# Minibinder mutations against a Caulobacter Up-regulated in Daf-2 domain

The target is an Up-regulated in Daf-2 domain-containing protein from an unclassified Caulobacter, and the sequence used may be just one domain of it.

Target sequence: MAHILYAVANATGMSAYLDSIEHSEDDCAIAALGVTHTGGGDNNWIFLPDCSDSRYWADHHITIKADNGAWVVSFWVNDDEGQTLYWSDFNGYSTEHPVPESKDVTDCTLMIVLENGSPKVIWRPW

The site is a patch of β-strands and neighboring loops. The strands present Ala9, Thr109, Met111 and Ile122, with the charged Glu115 and Arg124 alongside. The loops contribute Leu33, Val35, His37 and the C-terminal Trp126.

Starting binder: MSDDEIIKQFAKLLLIKQLRKQKEGKKSDVDDKGFSIFLKFIVKDFGPEILDELREEAKKALAQ

Predicted complex (target, then binder):
């Protein structure tokens, strides 16, 4: 089952770059006050990679890095948990930030904000 | 600030950016599809009247 990310809104005030390990066609620059615009053709959405545990993470995640190096967010979904979205504030696997509201919701939008200099991910169903 | 307020503030800033481009006579070439998708999300999440409210707020901000 595909889990679709329709957009990432960058509310951090810093330009960034989205890097999709599994789907490099989704890679895109994100303006300091902007929203992702990815994909060829007529579609403008991002595939969320499925990662059930740390063994699969290296090949199954998305990372967004501020161009100035100030922050990083990584994210993926866990198909074994109803495609629950997880994120980390570093370039690595972590179970510290589940988004329980995302369970069994296949389509979503994300926003990245800074709180006290650290990234926070806001998830919303599409 | 709540997540709802953060999202609405971001949408207003995007609308200010769009209105500023229109005032300057620039062609829309960047973020138009992304802006459209995000604004559809805003309407879905907050109801159909939200864009009129945020557009009026954005216009007031540009008039200052």
């Amino acid at each position: 089952m595909a889990h679709i990310l329709y957009a990432v809104a960058n509310a951090t005030g810093m330009s960034a770059y989205l890097d999709s390990i599994e789907h490099s066609e989704d890679d895109c620059a994100i303006a300091a006050l902007g929203v992702t615009h990815t994909g060829g053709g007529d579609n403008n959405w991002i595939f969320l990679p499925d990662c059930s545990d740390s063994r699969y993470w290296a090949d199954h995640h998305i990372t967004i890095k501020a161009d100035n190096g100030a922050w990083v967010v990584s994210f993926w979904v866990n198909d074994d948990e109803g495609q629950t979205l997880y994120w980390s504030d570093f370039n690595g696997y972590s179970t510290e930030h589940p988004v329980p509201e995302s369970k069994d919701v296949t389509d979503c939008t994300l926003m990245i904000v800074l709180e006290n200099g650290s990234p926070k991910v806001i998830w919303r169903p599409w | 600030m709540s997540d709802d307020e953060i999202i609405k503030q971001f949408a207003k800033l995007l609308l200010i950016k769009q209105l500023r481009k229109q005032k300057e006579g620039k062609k829309s070439d960047v973020d138009d599809k992304g802006f459209s998708i995000f604004l559809k999300f805003i309407v879905k999440d907050f109801g159909p009247e939200i864009l009129d409210e945020l557009r009026e707020e954005a216009k007031k901000a540009l008039a200052q």

This helical minibinder has 64 residues and meets the site with its first two helices. All structures here are computed, and every statement about binding rests on a prediction for the interface, with nothing measured. Each design is compared with the parent sequence, meaning the best one so far, and mutations always refer to the binder.

## 1. I6V + F38K

This design is predicted to bind much more weakly. In helix 2, Phe38 lies against the target's Ala9, Val35 and Met111, whereas Lys38 keeps only Val35. In helix 1, Val6 retains the contact with target Ile122 and adds Val113. The binder shifts, and its Asp4 loses a salt bridge to target Arg124. Placing a charge on a nonpolar patch is the likelier cause, though the mutations are not separated.

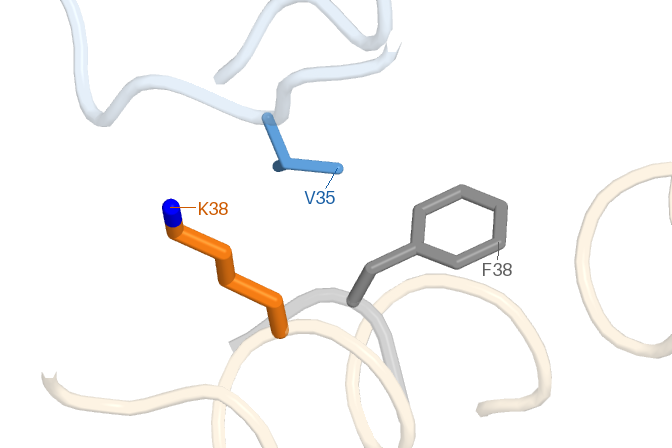
F38K beside target Val35, with the old binder laid onto the new pose; in the close-ups the old side chain is gray, the new one orange and target residues blue. Throughout, dashed lines are the polar contacts of just the one model drawn; only those that persist from model to model count as bonds in the text.

## 2. F38W + D45N

The predicted effect is positive. Trp38 covers the same target residues as the phenylalanine, Ala9, Val35 and Met111, and its larger ring may fill that surface better. At the end of helix 2, Asn45 gives up the aspartate's salt bridge to target Arg124 and finds no stable partner, so that bridge appears dispensable. Both mutations enter the parent sequence.

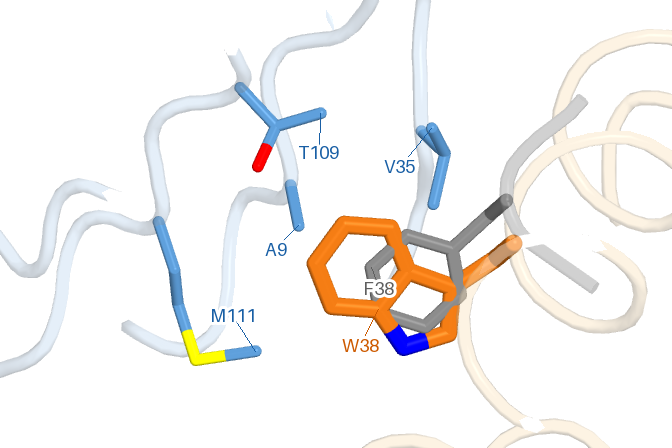
F38W with target Ala9, Val35, Thr109 and Met111.

## 3. L14I + F41L

Predicted binding is essentially unchanged. Ile14 in helix 1 touches target Leu33 just as the leucine does. Leu41 in helix 2 still reaches the target's Thr109, Arg124 and Trp126, the partners of Phe41. Both swaps preserve hydrophobic character, and neither is kept.

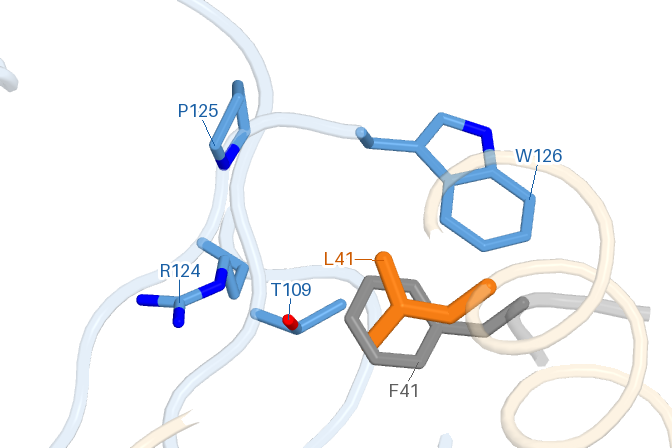
F41L with target Thr109, Arg124, Pro125 and Trp126.

## 4. I6K + K44R

The pair is predicted to improve binding. Lys6 trades the isoleucine's contact with target Ile122 for a salt bridge to Glu115, despite approaching the target's positive Lys120. Arg44, like the lysine before it, rests on target Trp126 and hydrogen-bonds to its backbone. Nearby, binder Lys40 gains contact with Trp126, and Asn45 bonds to the backbone of target Pro125. Either region could supply the gain, and both mutations carry forward.

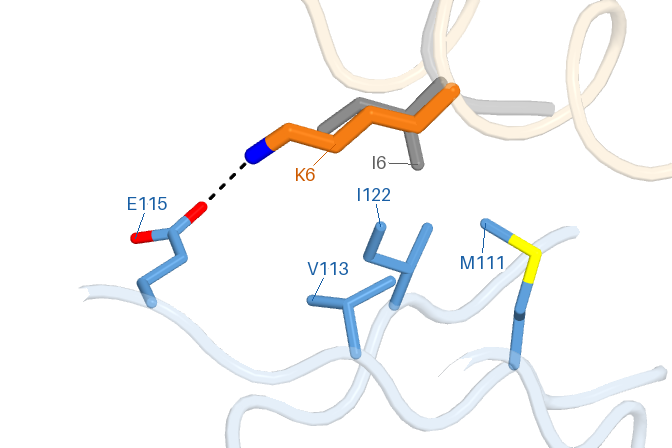
I6K with target Met111, Val113, Glu115 and Ile122.

## 5. F10A + I37N

These mutations are computed to be strongly unfavorable. Phe10 in helix 1 spans the target's Ala9, Asn10, Ala11, Leu33, Val35 and Met111, but an alanine reaches only Met111. In helix 2, Asn37 merely grazes target His37 and Trp126, against which the isoleucine sits. Both changes remove nonpolar surface, and the ring's wide footprint suggests it is the greater loss.

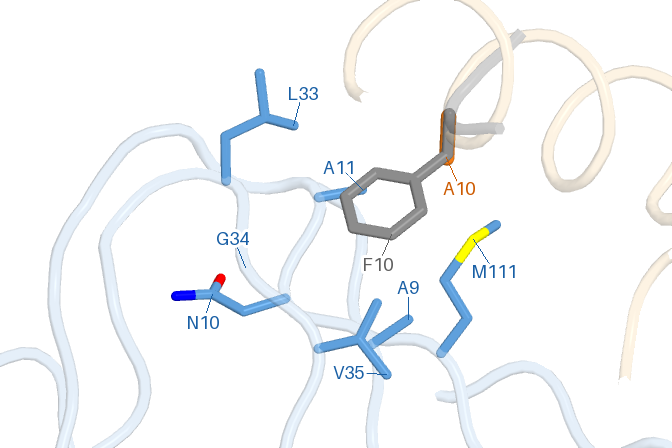
F10A with target Ala9, Asn10, Ala11, Leu33, Gly34, Val35 and Met111.

## 6. F10L + L14V

Binding is predicted to be far weaker. Leu10 holds on to the target's Ala9, Ala11 and Met111 but loses Asn10, Leu33 and Val35. The shorter Val14 hardly reaches Leu33 either. Both residues remain hydrophobic, so the problem is probably size and shape, with helix 1 no longer covering the target loop around Leu33.

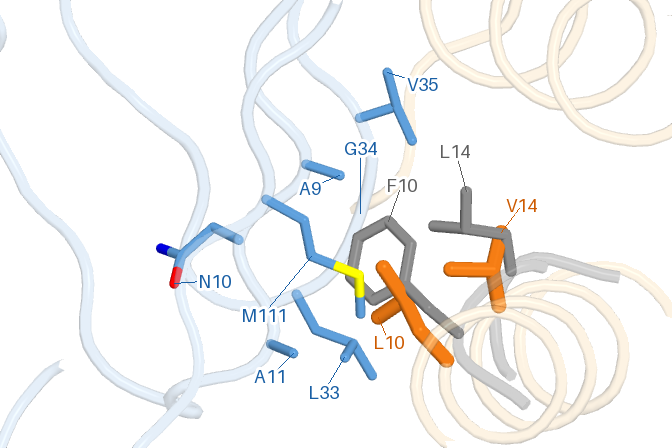
F10L + L14V with target Ala9, Asn10, Ala11, Leu33, Gly34, Val35 and Met111.

## 7. D3Y + F41W

The predicted effect is strongly negative. In the parent sequence, Asp3 touches target Ile122 and pairs with Lys120, while Phe41 fits against Thr109, Arg124 and Trp126. The mutant cannot be placed reliably on the target, so its contacts are unknown. Crowding by the larger rings is possible but unproven, and the parent sequence stands.

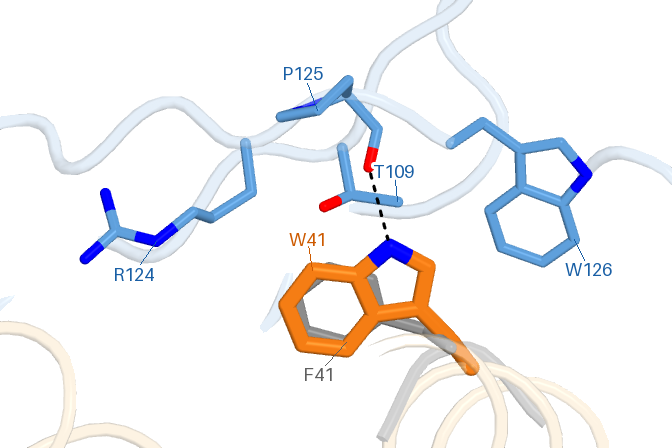
F41W with target Thr109, Arg124, Pro125 and Trp126.

## 8. D4W + R44I

This combination is predicted to impair binding severely. It removes the charge that binder Asp4 offers to target Arg124, along with the side chain that hydrogen-bonds to the backbone of target Trp126. Neither replacement can reproduce those interactions. The modelled binding mode is too uncertain to show what they do instead.

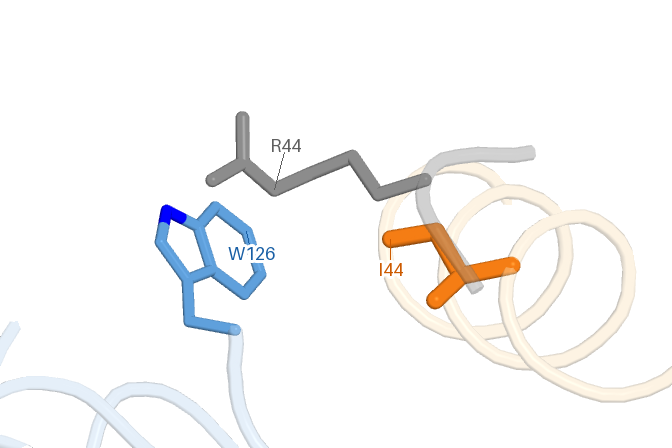
R44I with target Trp126.

## 9. V30D + I37T

The design is predicted to bind more tightly. Val30 in helix 2 has no lasting contact, whereas Asp30 meets target His37, a plausible polar partner. Thr37 stays on target Trp126 but leaves His37, and it keeps isoleucine's β-branched shape in a smaller, more polar form. Binder Lys17 also regains a hydrogen bond to the backbone of target Leu33. The individual contributions are unresolved, and both mutations join the parent sequence.

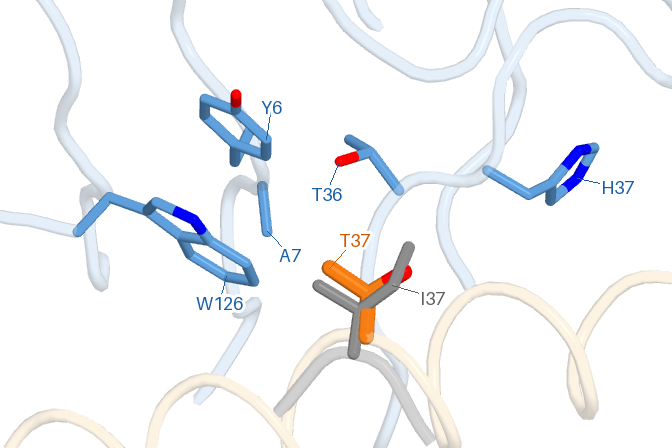
I37T with target Tyr6, Ala7, Thr36, His37 and Trp126.

## 10. K6Q + R44M

These changes are computed to be unfavorable. Gln6 replaces the salt bridge to target Glu115 with a hydrogen bond and touches Val113 and Ile122. Met44 still lies on target Trp126 but loses the backbone bond, and binder Asn45 loses its bond to target Pro125. The added packing does not seem to repay the weakened polar interactions.

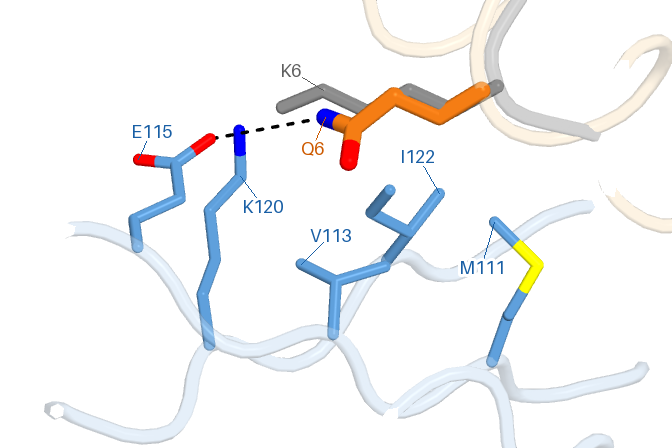
K6Q with target Met111, Val113, Glu115, Lys120 and Ile122.

## 11. D3K + F10W

Much weaker binding is predicted. Lys3 reverses a charge that lies near target Glu115, which could relieve repulsion, though target Lys120 is also in the area. Trp10 enlarges a ring already surrounded by the target's Ala9 to Ala11, Leu33 to Val35, and Met111. No trustworthy structure of the complex emerges, so contacts cannot explain the result.

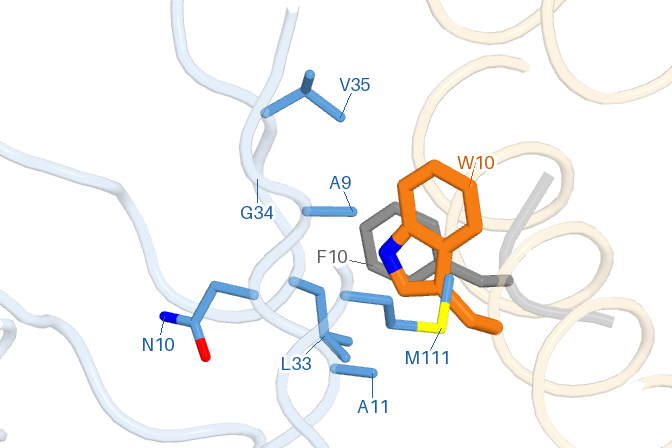
F10W with target Ala9, Asn10, Ala11, Leu33, Gly34, Val35 and Met111.

## 12. F10W + R44K

The predicted effect is large and negative. Lys44 preserves both of the arginine's interactions with target Trp126. Trp10, however, loses the target's Asn10, Leu33 and Gly34, while binder Leu14 loses Leu33 and Lys17 loses its bond to that residue's backbone. This suggests that the bulkier ring disturbs the fit of helix 1 against the loop. Alanine, leucine and tryptophan at position 10 all cover less of the site than phenylalanine does.

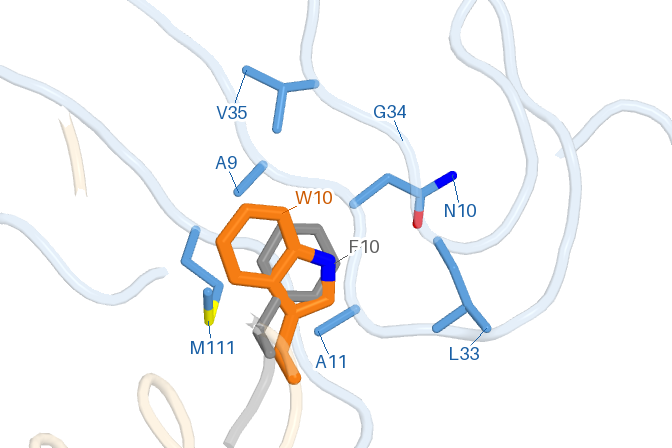
F10W with target Ala9, Asn10, Ala11, Leu33, Gly34, Val35 and Met111.

## 13. K17D + F41L

This pair is predicted to impair binding. Asp17 still touches target Leu33, but a carboxylate cannot donate the hydrogen bond that lysine makes to its backbone. Leu41 keeps target Thr109 and Trp126 and, unlike in design 3, loses Arg124. Either loss may matter.

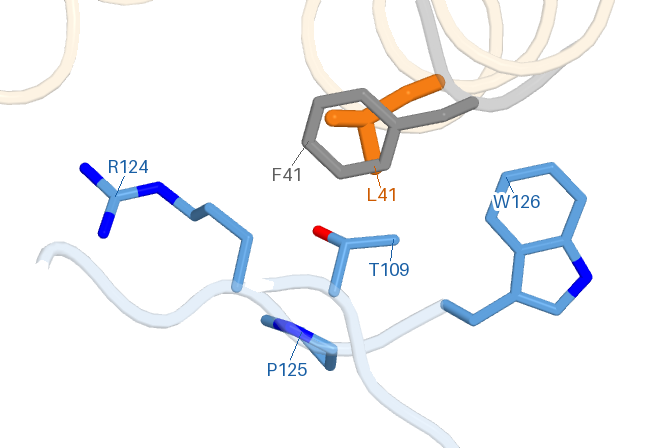
F41L with target Thr109, Arg124, Pro125 and Trp126.

## 14. F41L + E53R

The mutant is predicted to bind more weakly. Position 53, in helix 3, makes no persistent target contact as glutamate or arginine. Leu41 again falls short of target Arg124, and binder Trp38 loses a contact it has acquired with target Ala7. The smaller side chain at 41 is the more direct explanation, although the distant charge reversal could contribute.

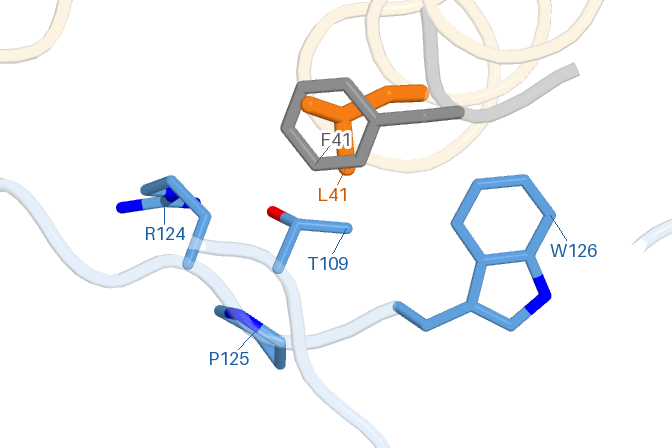
F41L with target Thr109, Arg124, Pro125 and Trp126.

## 15. I7Q + D30N

The computed effect is unfavorable. Ile7 in helix 1 sits against target Met111 and Arg124, whereas Gln7 keeps only Met111. Asn30 maintains the contact with target His37 without the aspartate's charge. A polar amide probably suits the surface by Met111 less well, but the lost charge may count too.

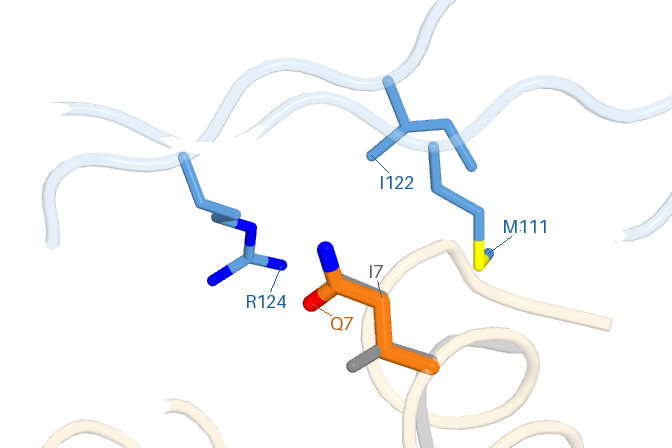
I7Q with target Met111, Ile122 and Arg124.

## 16. K6A + R44F

Weaker binding is predicted for this design. Ala6 loses the salt bridge to target Glu115 and only brushes Met111 and Ile122. Phe44 lies against target Trp126 but has no side-chain donor for its backbone. As in design 10, removing both positive charges appears costly even though packing on Trp126 survives.

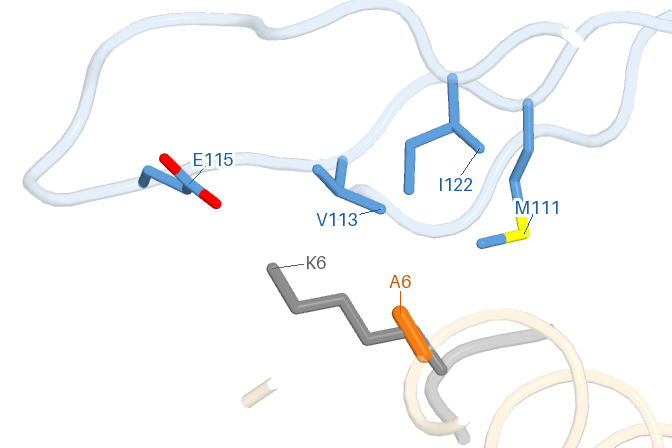
K6A with target Met111, Val113, Glu115 and Ile122.

## 17. D4W + T37L

These mutations are predicted to impair binding greatly. Trp4 touches target Arg124 but cannot form the aspartate's salt bridge. Leu37 leaves target Trp126 for target Asn44, and binder Asn45 loses its bond to the backbone of target Pro125. Both helices thus appear to loosen their hold on the target's C-terminal end.

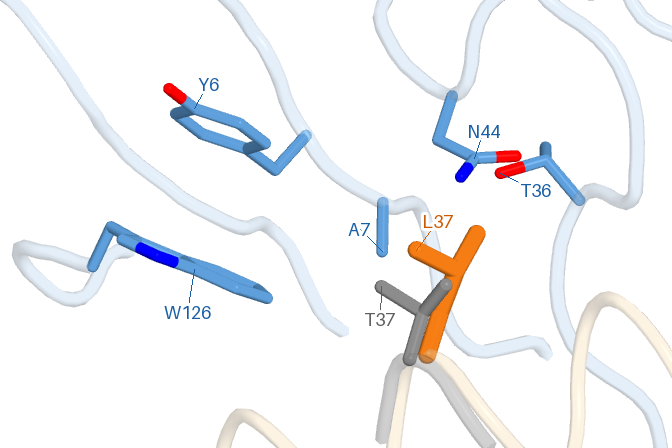
T37L with target Tyr6, Ala7, Thr36, Asn44 and Trp126.

## 18. D4G + N45K

The design is computed to be highly unfavorable. Gly4 gives up the salt bridge to target Arg124, and Lys45 gives up the hydrogen bond to the backbone of Pro125. Neither finds another partner, and the binder moves on the target. Glycine may also destabilize helix 1. Every design that replaces Asp4 does much worse, though always alongside a second mutation.

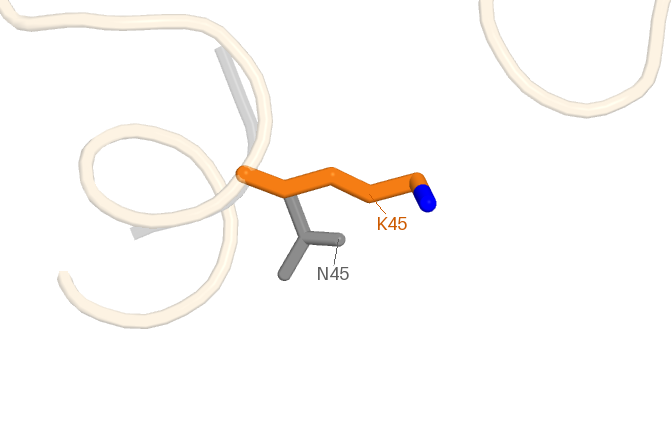
N45K, with the old binder laid onto the new pose and no target residue near enough to draw.

## 19. S2T + F41L

The predicted effect is negative. Position 2, in the binder's N-terminal loop, stays clear of the target with either side chain. Leu41 once more keeps target Thr109 and Trp126 while losing Arg124. With so mild an accompanying change, this suggests that the current parent sequence prefers phenylalanine at 41, although leucine is tolerated in design 3, where it still reaches Arg124.

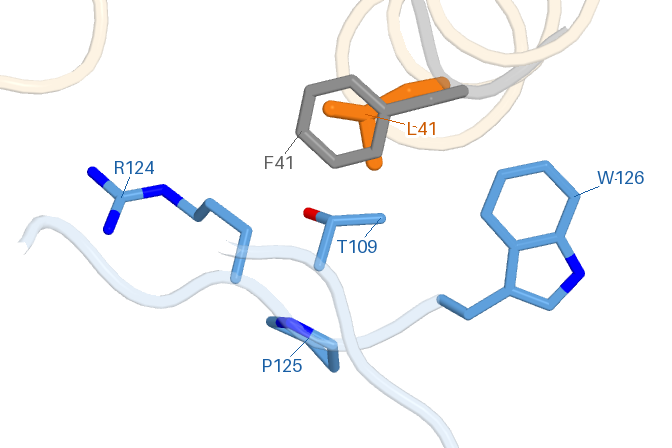
F41L with target Thr109, Arg124, Pro125 and Trp126.

## The resulting binder

Design 9 is the best overall, carrying I6K + V30D + I37T + F38W + K44R + D45N. It is predicted to bind much more tightly than the starting binder, and its interface is modelled with confidence.

Final binder: MSDDEKIKQFAKLLLIKQLRKQKEGKKSDDDDKGFSTWLKFIVRNFGPEILDELREEAKKALAQ

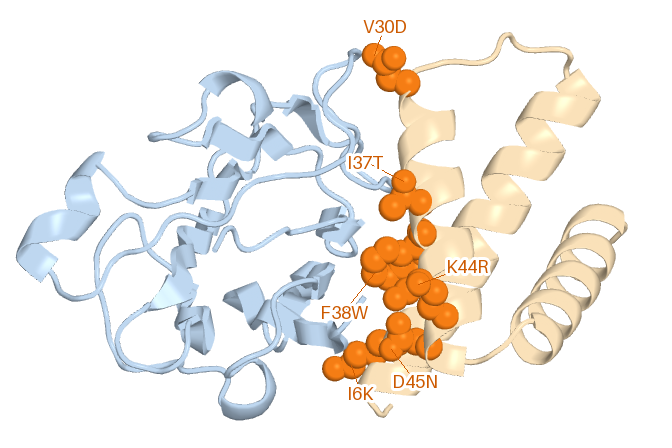
The whole final complex, with the target pale blue, the binder pale orange and side chains that differ from the start as orange spheres.

## What this target wants

The predictions favor an aromatic center with well-matched ring sizes. Binder Phe10 covers the target from Ala9 and Met111 to the Leu33 loop, Trp38 lies on Ala9, Val35 and Met111, and Phe41 meets Thr109, Arg124 and Trp126. Hydrophobic side chains at binder positions 7, 13 and 14 complete this surface.

Around that center, they favor specific polar partners. Binder Asp4 pairs with target Arg124, Lys6 with Glu115, and Asp30 lies by His37. Binder Lys17, Arg44 and Asn45 hydrogen-bond to the backbones of target Leu33, Trp126 and Pro125, respectively, while the compact Thr37 fits beside Trp126.

The predictions argue against resizing Phe10 or Phe41, putting lysine at 38, replacing Asp4, or exchanging the positive side chains at 6 and 44 for neutral ones. Because every design changes two positions, these preferences are inferences, firmest where different pairings agree.